# Mutating a minibinder against human acetyl-CoA carboxylase 2

The target, a segment of human acetyl-CoA carboxylase 2: GSSGSSGTCVFEKENDPTVLRSPSAGKLTQYTVEDGGHVEAGSSYAEMEVMKMIMTLNVQERGRVKYIKRPGAVLEAGCVVARLELDDPSKVHPSGPSSG

The starting 87-residue minibinder: PPPPELIGLIYYIKGAPNAQFLVNKLRKLSREEGFRYLMDPDVREEFRRMVKHYAKQYAPEAVDEIIRFFDEHPEEFIRRFLDVIFQ

The site centered on the target's Met51–Lys52 loop, its flanking strands and a second loop at Pro23–Ala25. The binder faced it mainly with its second and fourth helices. Each mutant was built on the working design, the best so far, and compared with it. All structures and outcomes here were computed, and none was measured in an assay.

## F21S and D40W

Binder Phe21, in helix 2, lay against target Ser24, Val50, Met53 and Met55, while binder Asp40, in a loop, formed a salt bridge with target Lys52. The modeled complex suggested that F21S and D40W together greatly loosened binding. No reliable pose emerged. Losing either the aromatic ring or the charge could have been responsible.

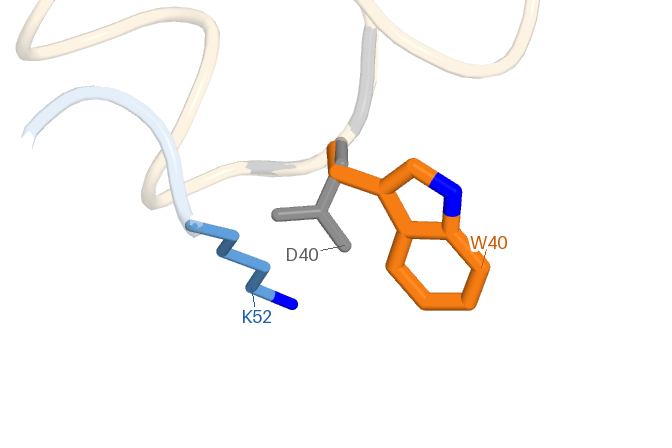
D40W near target Lys52, overlaid on the earlier pose, with the old side chain gray, the new one orange and target residues blue. The close-ups each come from a single predicted structure, whose polar contacts are dashed; the discussion ignores those that don't recur across predictions.

## F21L

F21L alone put a smaller, branched side chain on the same largely hydrophobic patch. In this mutant, predicted binding was weaker than in the working design. The binder's placement was uncertain, but leucine may have covered the patch less well than the ring.

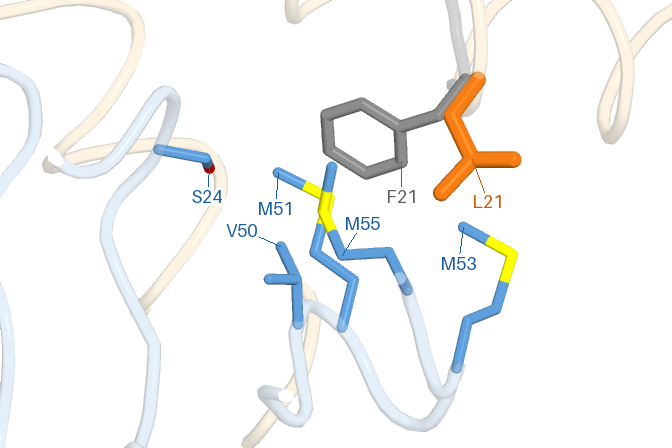
F21L overlaid on the earlier pose, with target Ser24, Val50, Met51, Met53 and Met55.

## F21M

F21M offered those target residues a flexible, sulfur-containing chain. When it was introduced, predicted binding weakened, again without a dependable pose. Hydrophobicity alone apparently could not replace phenylalanine.

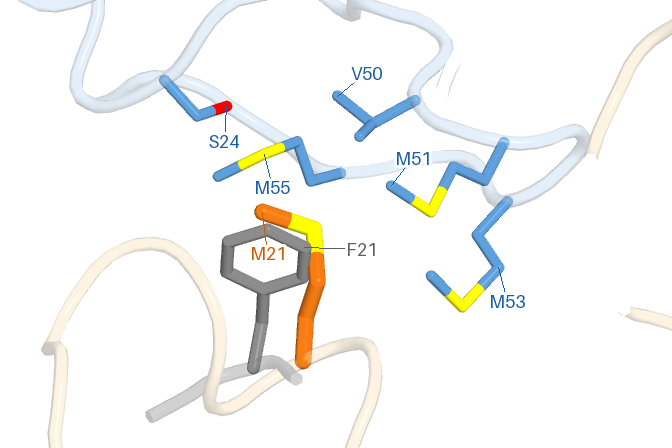
F21M with target Ser24, Val50, Met51, Met53 and Met55.

## F21R and R49K

F21R replaced the ring with a long, charged side chain, and R49K changed a helix 4 residue that rested on target Ala25. Predicted binding after these mutations was far better, and the pair entered the working design.

The pose shifted. Binder Arg21 hydrogen-bonded to the backbone of target Ile54 and lay against Met55, while Lys49 stayed on Ala25. Binder Asn18 gained contact with target Leu57 and a hydrogen bond to Asn58's backbone, and binder Glu46's backbone bonded to target Ser24. Binder Asp42 and His53 eased off target Lys52 and Ala77, respectively. The new hydrogen bonds plausibly helped, though this mutant could not separate the two mutations.

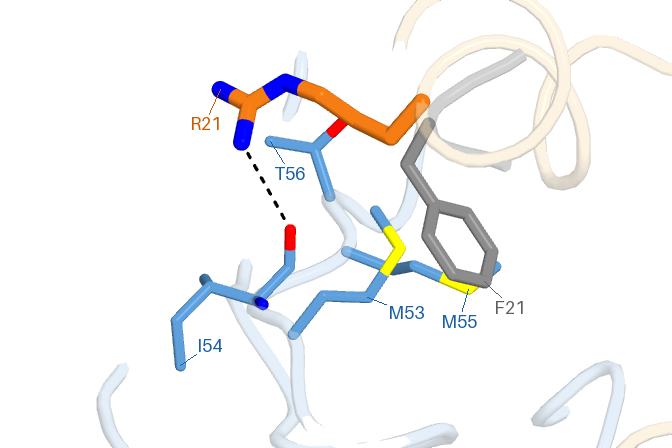
F21R with target Met53, Ile54, Met55 and Thr56, the old binder overlaid on the new pose.

## V43Y

V43Y enlarged a helix 4 valine that nestled against target Met51 and Lys52. The model suggested much looser binding and could not place the binder with confidence. Tyrosine was probably too bulky so close to the target loop.

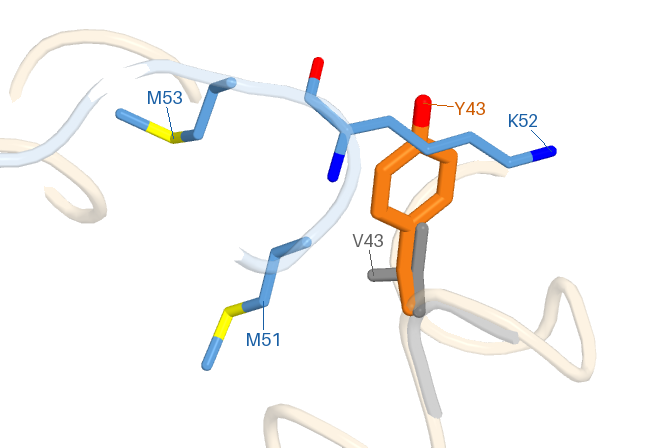
V43Y overlaid on the earlier pose, with target Met51, Lys52 and Met53.

## Y37T

Y37T shortened a helix 3 tyrosine that contacted target Met51 and hydrogen-bonded to its backbone. In this mutant, predicted binding was far weaker.

Thr37 only grazed Met51, its hydroxyl presumably too far away to bond. The pose shifted, with binder Asn18 trading target Leu57 and Asn58 for target Arg21 and Ser22, and binder Leu22 replacing binder Arg21 against target Met55.

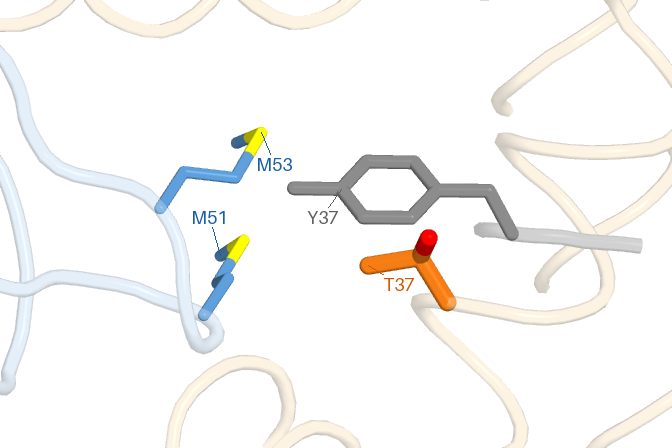
Y37T with target Met51 and Met53.

## R21H

R21H put a shorter, polar ring where binder Arg21 met target Ile54 and Met55. With this mutation, predicted binding weakened. Histidine kept both the backbone hydrogen bond and the packing, so the contacts did not explain the loss. Arginine's reach or charge may have mattered.

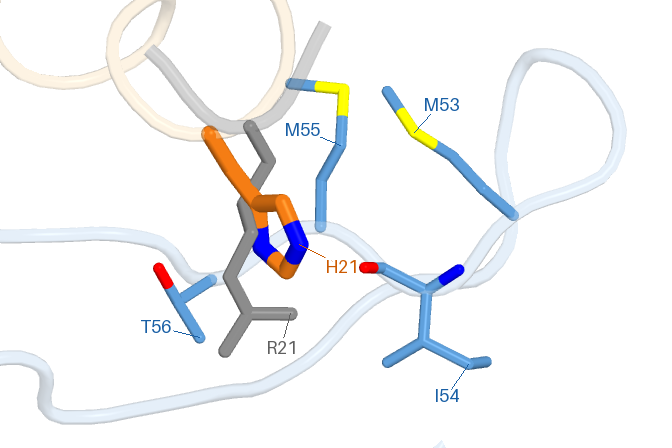
R21H with target Met53, Ile54, Met55 and Thr56.

## R21F

R21F restored the original ring in place of the arginine bonded to target Ile54, leaving binder Lys49 alone. Predicted binding afterward was far worse than the working design's.

Phe21 settled against target Val50, Met51, Met53 and Met55, but could not supply a side-chain hydrogen bond. The pose shifted, and the contacts that binder Asn18 and Glu46 had gained disappeared. This pointed to arginine as the main source of the earlier gain, probably because it supported a better pose.

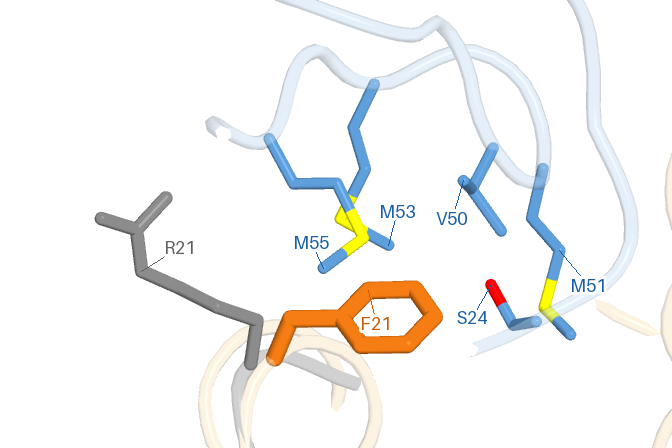
R21F with target Ser24, Val50, Met51, Met53 and Met55, the old binder overlaid on the new pose.

## L22N

L22N made a helix 2 residue polar where it had leaned on target Met51. The modeled complex suggested much looser binding, with no trustworthy pose. An amide is likely a poor substitute for leucine beside a nonpolar methionine.

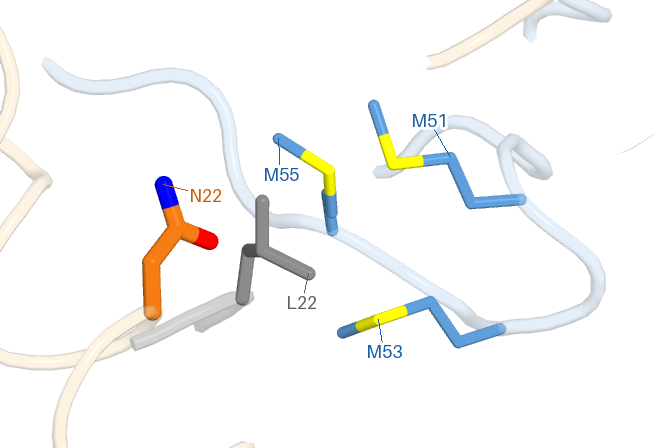
L22N overlaid on the earlier pose, with target Met51, Met53 and Met55.

## D42F

D42F replaced a helix 4 aspartate that only brushed target Lys52. In this mutant, predicted binding was far weaker, and the pose was unresolved. So light a contact hardly explained the drop, although the negative charge may have attracted the lysine, or the ring may have crowded it.

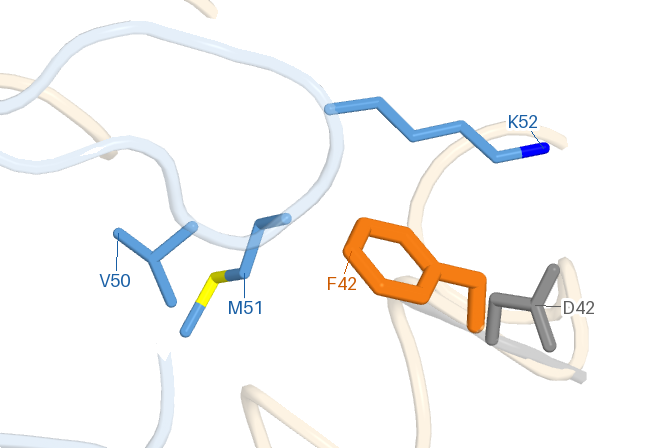
D42F overlaid on the earlier pose, with target Val50, Met51 and Lys52.

## R44L

R44L removed a positive charge from helix 4, at a position with no stable target contact. When it was introduced, predicted binding improved, and the mutation was carried forward.

Leu44 also stayed clear of the target, but nearby binder Asp42 now packed against target Lys52 and formed a salt bridge with it. Removing the arginine may have freed the aspartate for that pairing.

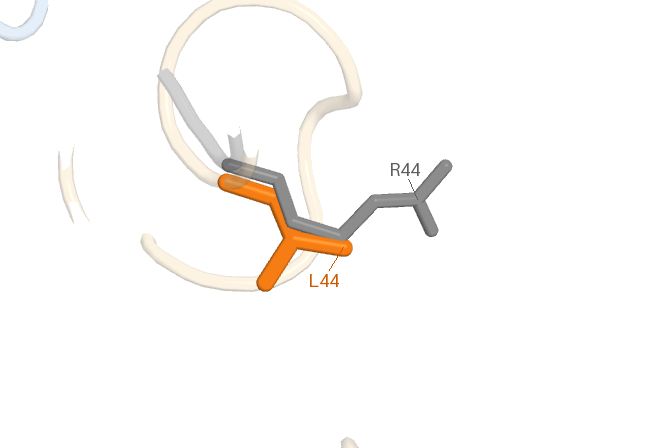
R44L, with no target residue close enough to draw.

## L22E

L22E placed a negative charge where binder Leu22 now touched both target Met51 and Met53. Predicted binding after this mutation was far worse, and no convincing pose formed. As with asparagine, a polar group probably suited the methionines poorly.

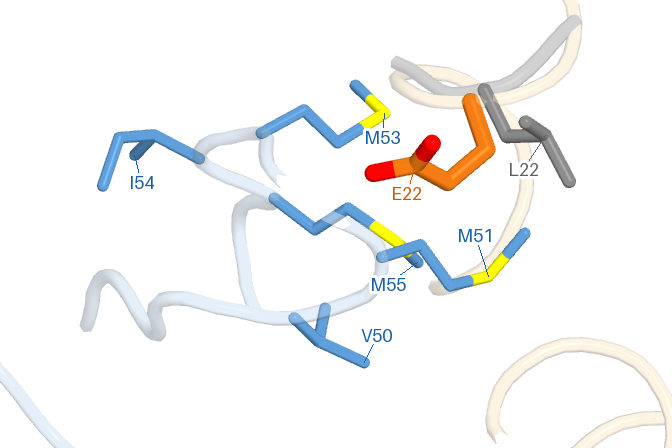
L22E overlaid on the earlier pose, with target Val50, Met51, Met53, Ile54 and Met55.

## P1S

P1S changed the binder's first residue, a loop proline without lasting target contact. The model suggested tighter binding, so the serine joined the working design. It made no stable contact either, leaving the gain unexplained.

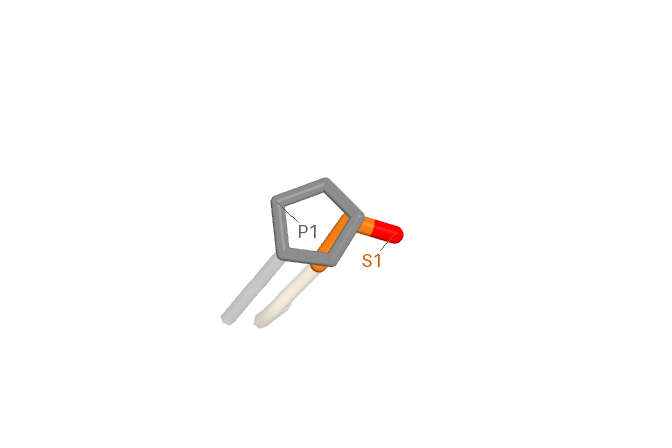
P1S, with no target residue close enough to draw.

## D40H

D40H replaced the binder loop aspartate that formed a salt bridge with target Lys52. In this mutant, predicted binding was far weaker.

His40 scarcely reached the lysine, and a new contact between binder Met50 and target Ser24 did not compensate. The lost charge pair was the likely cause, and may also have contributed to the result with F21S and D40W.

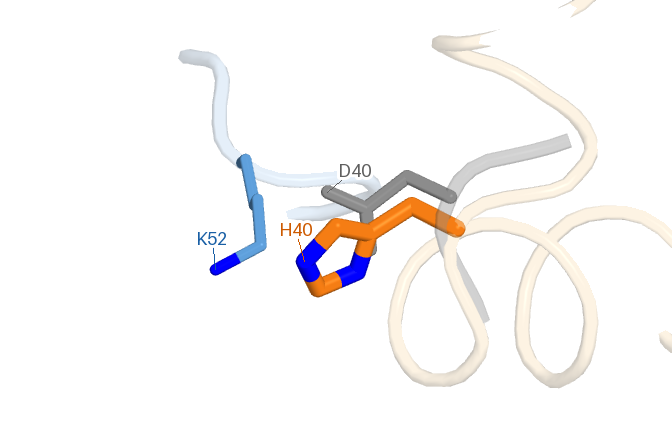
D40H with target Lys52.

## F47L

F47L trimmed a helix 4 phenylalanine that rested on target Met51. With it, predicted binding was essentially unchanged, and the working design kept phenylalanine. Leucine maintained the contact, suggesting that this spot did not require a ring.

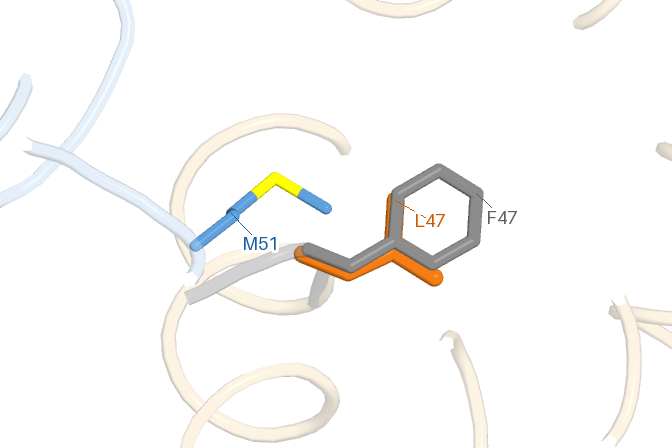
F47L with target Met51.

## Y54W

Y54W enlarged a helix 4 tyrosine that lay against target Pro23. Predicted binding afterward was on par with the working design's, and the mutation was not kept.

Trp54 had no persistent target contact, and binder Asn18 lost its hold on target Pro23, Leu57 and the Asn58 backbone. New contacts may have offset this: binder Arg21 formed a salt bridge with target Glu47, binder Pro17 touched target Gly42, and Asn18 packed against Asn58.

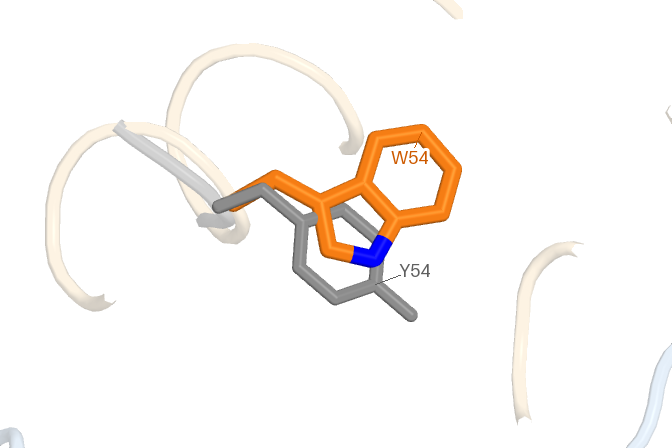
Y54W, the old binder overlaid on the new pose, with no target residue close enough to draw.

## Y12F

Y12F removed the hydroxyl from a helix 1 tyrosine that just skimmed target Asn15. The modeled complex suggested no real change in binding, so tyrosine stayed. Phe12 lost the faint contact, which presumably had contributed little.

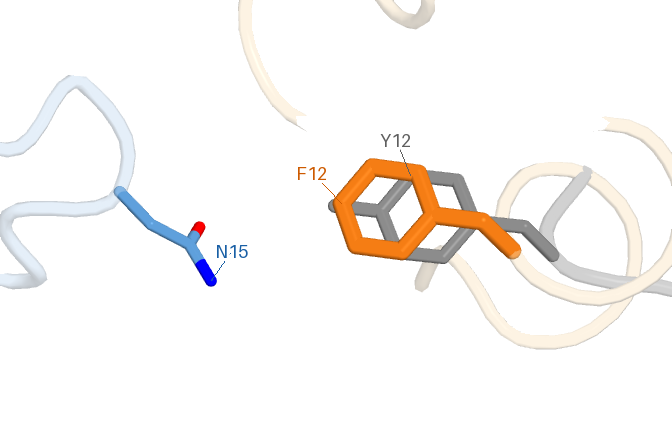
Y12F with target Asn15.

## The final design and what the target wants

The best design carried P1S, F21R, R44L and R49K: SPPPELIGLIYYIKGAPNAQRLVNKLRKLSREEGFRYLMDPDVLEEFRKMVKHYAKQYAPEAVDEIIRFFDEHPEEFIRRFLDVIFQ

Its interface was modeled with confidence, and its predicted binding was far better than the starting design's.

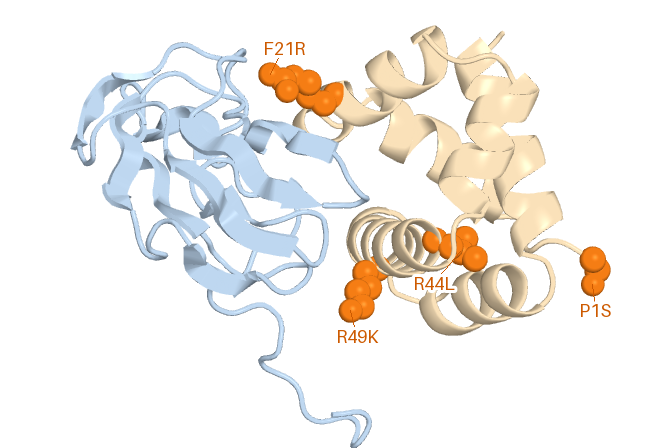
The final complex, with the target pale blue, the binder pale orange and side chains that differ from the start as orange spheres.

The predictions favor nonpolar side chains around target Met51: leucine at binder position 22, a compact valine at 43, and phenylalanine or leucine at 47. Position 37 appears to need tyrosine's reach to bond with Met51's backbone. Beside target Lys52, they favor aspartates at binder positions 40 and 42, helped indirectly by leucine in place of arginine at 44.

They also reward hydrogen bonds to the target's backbone. Arginine, which reached target Ile54, was the best residue tried at binder position 21. In the final model, binder Asn18 bonded to the backbones of target Arg21 and Asn58, Glu46 to that of Met51, and Gln57 to that of Glu14, though these binder residues were never mutated.

The changes to avoid, by these predictions, are polar residues at binder position 22, a bulky ring at 43, a short side chain at 37, loss of either aspartate, and a purely hydrophobic residue at 21.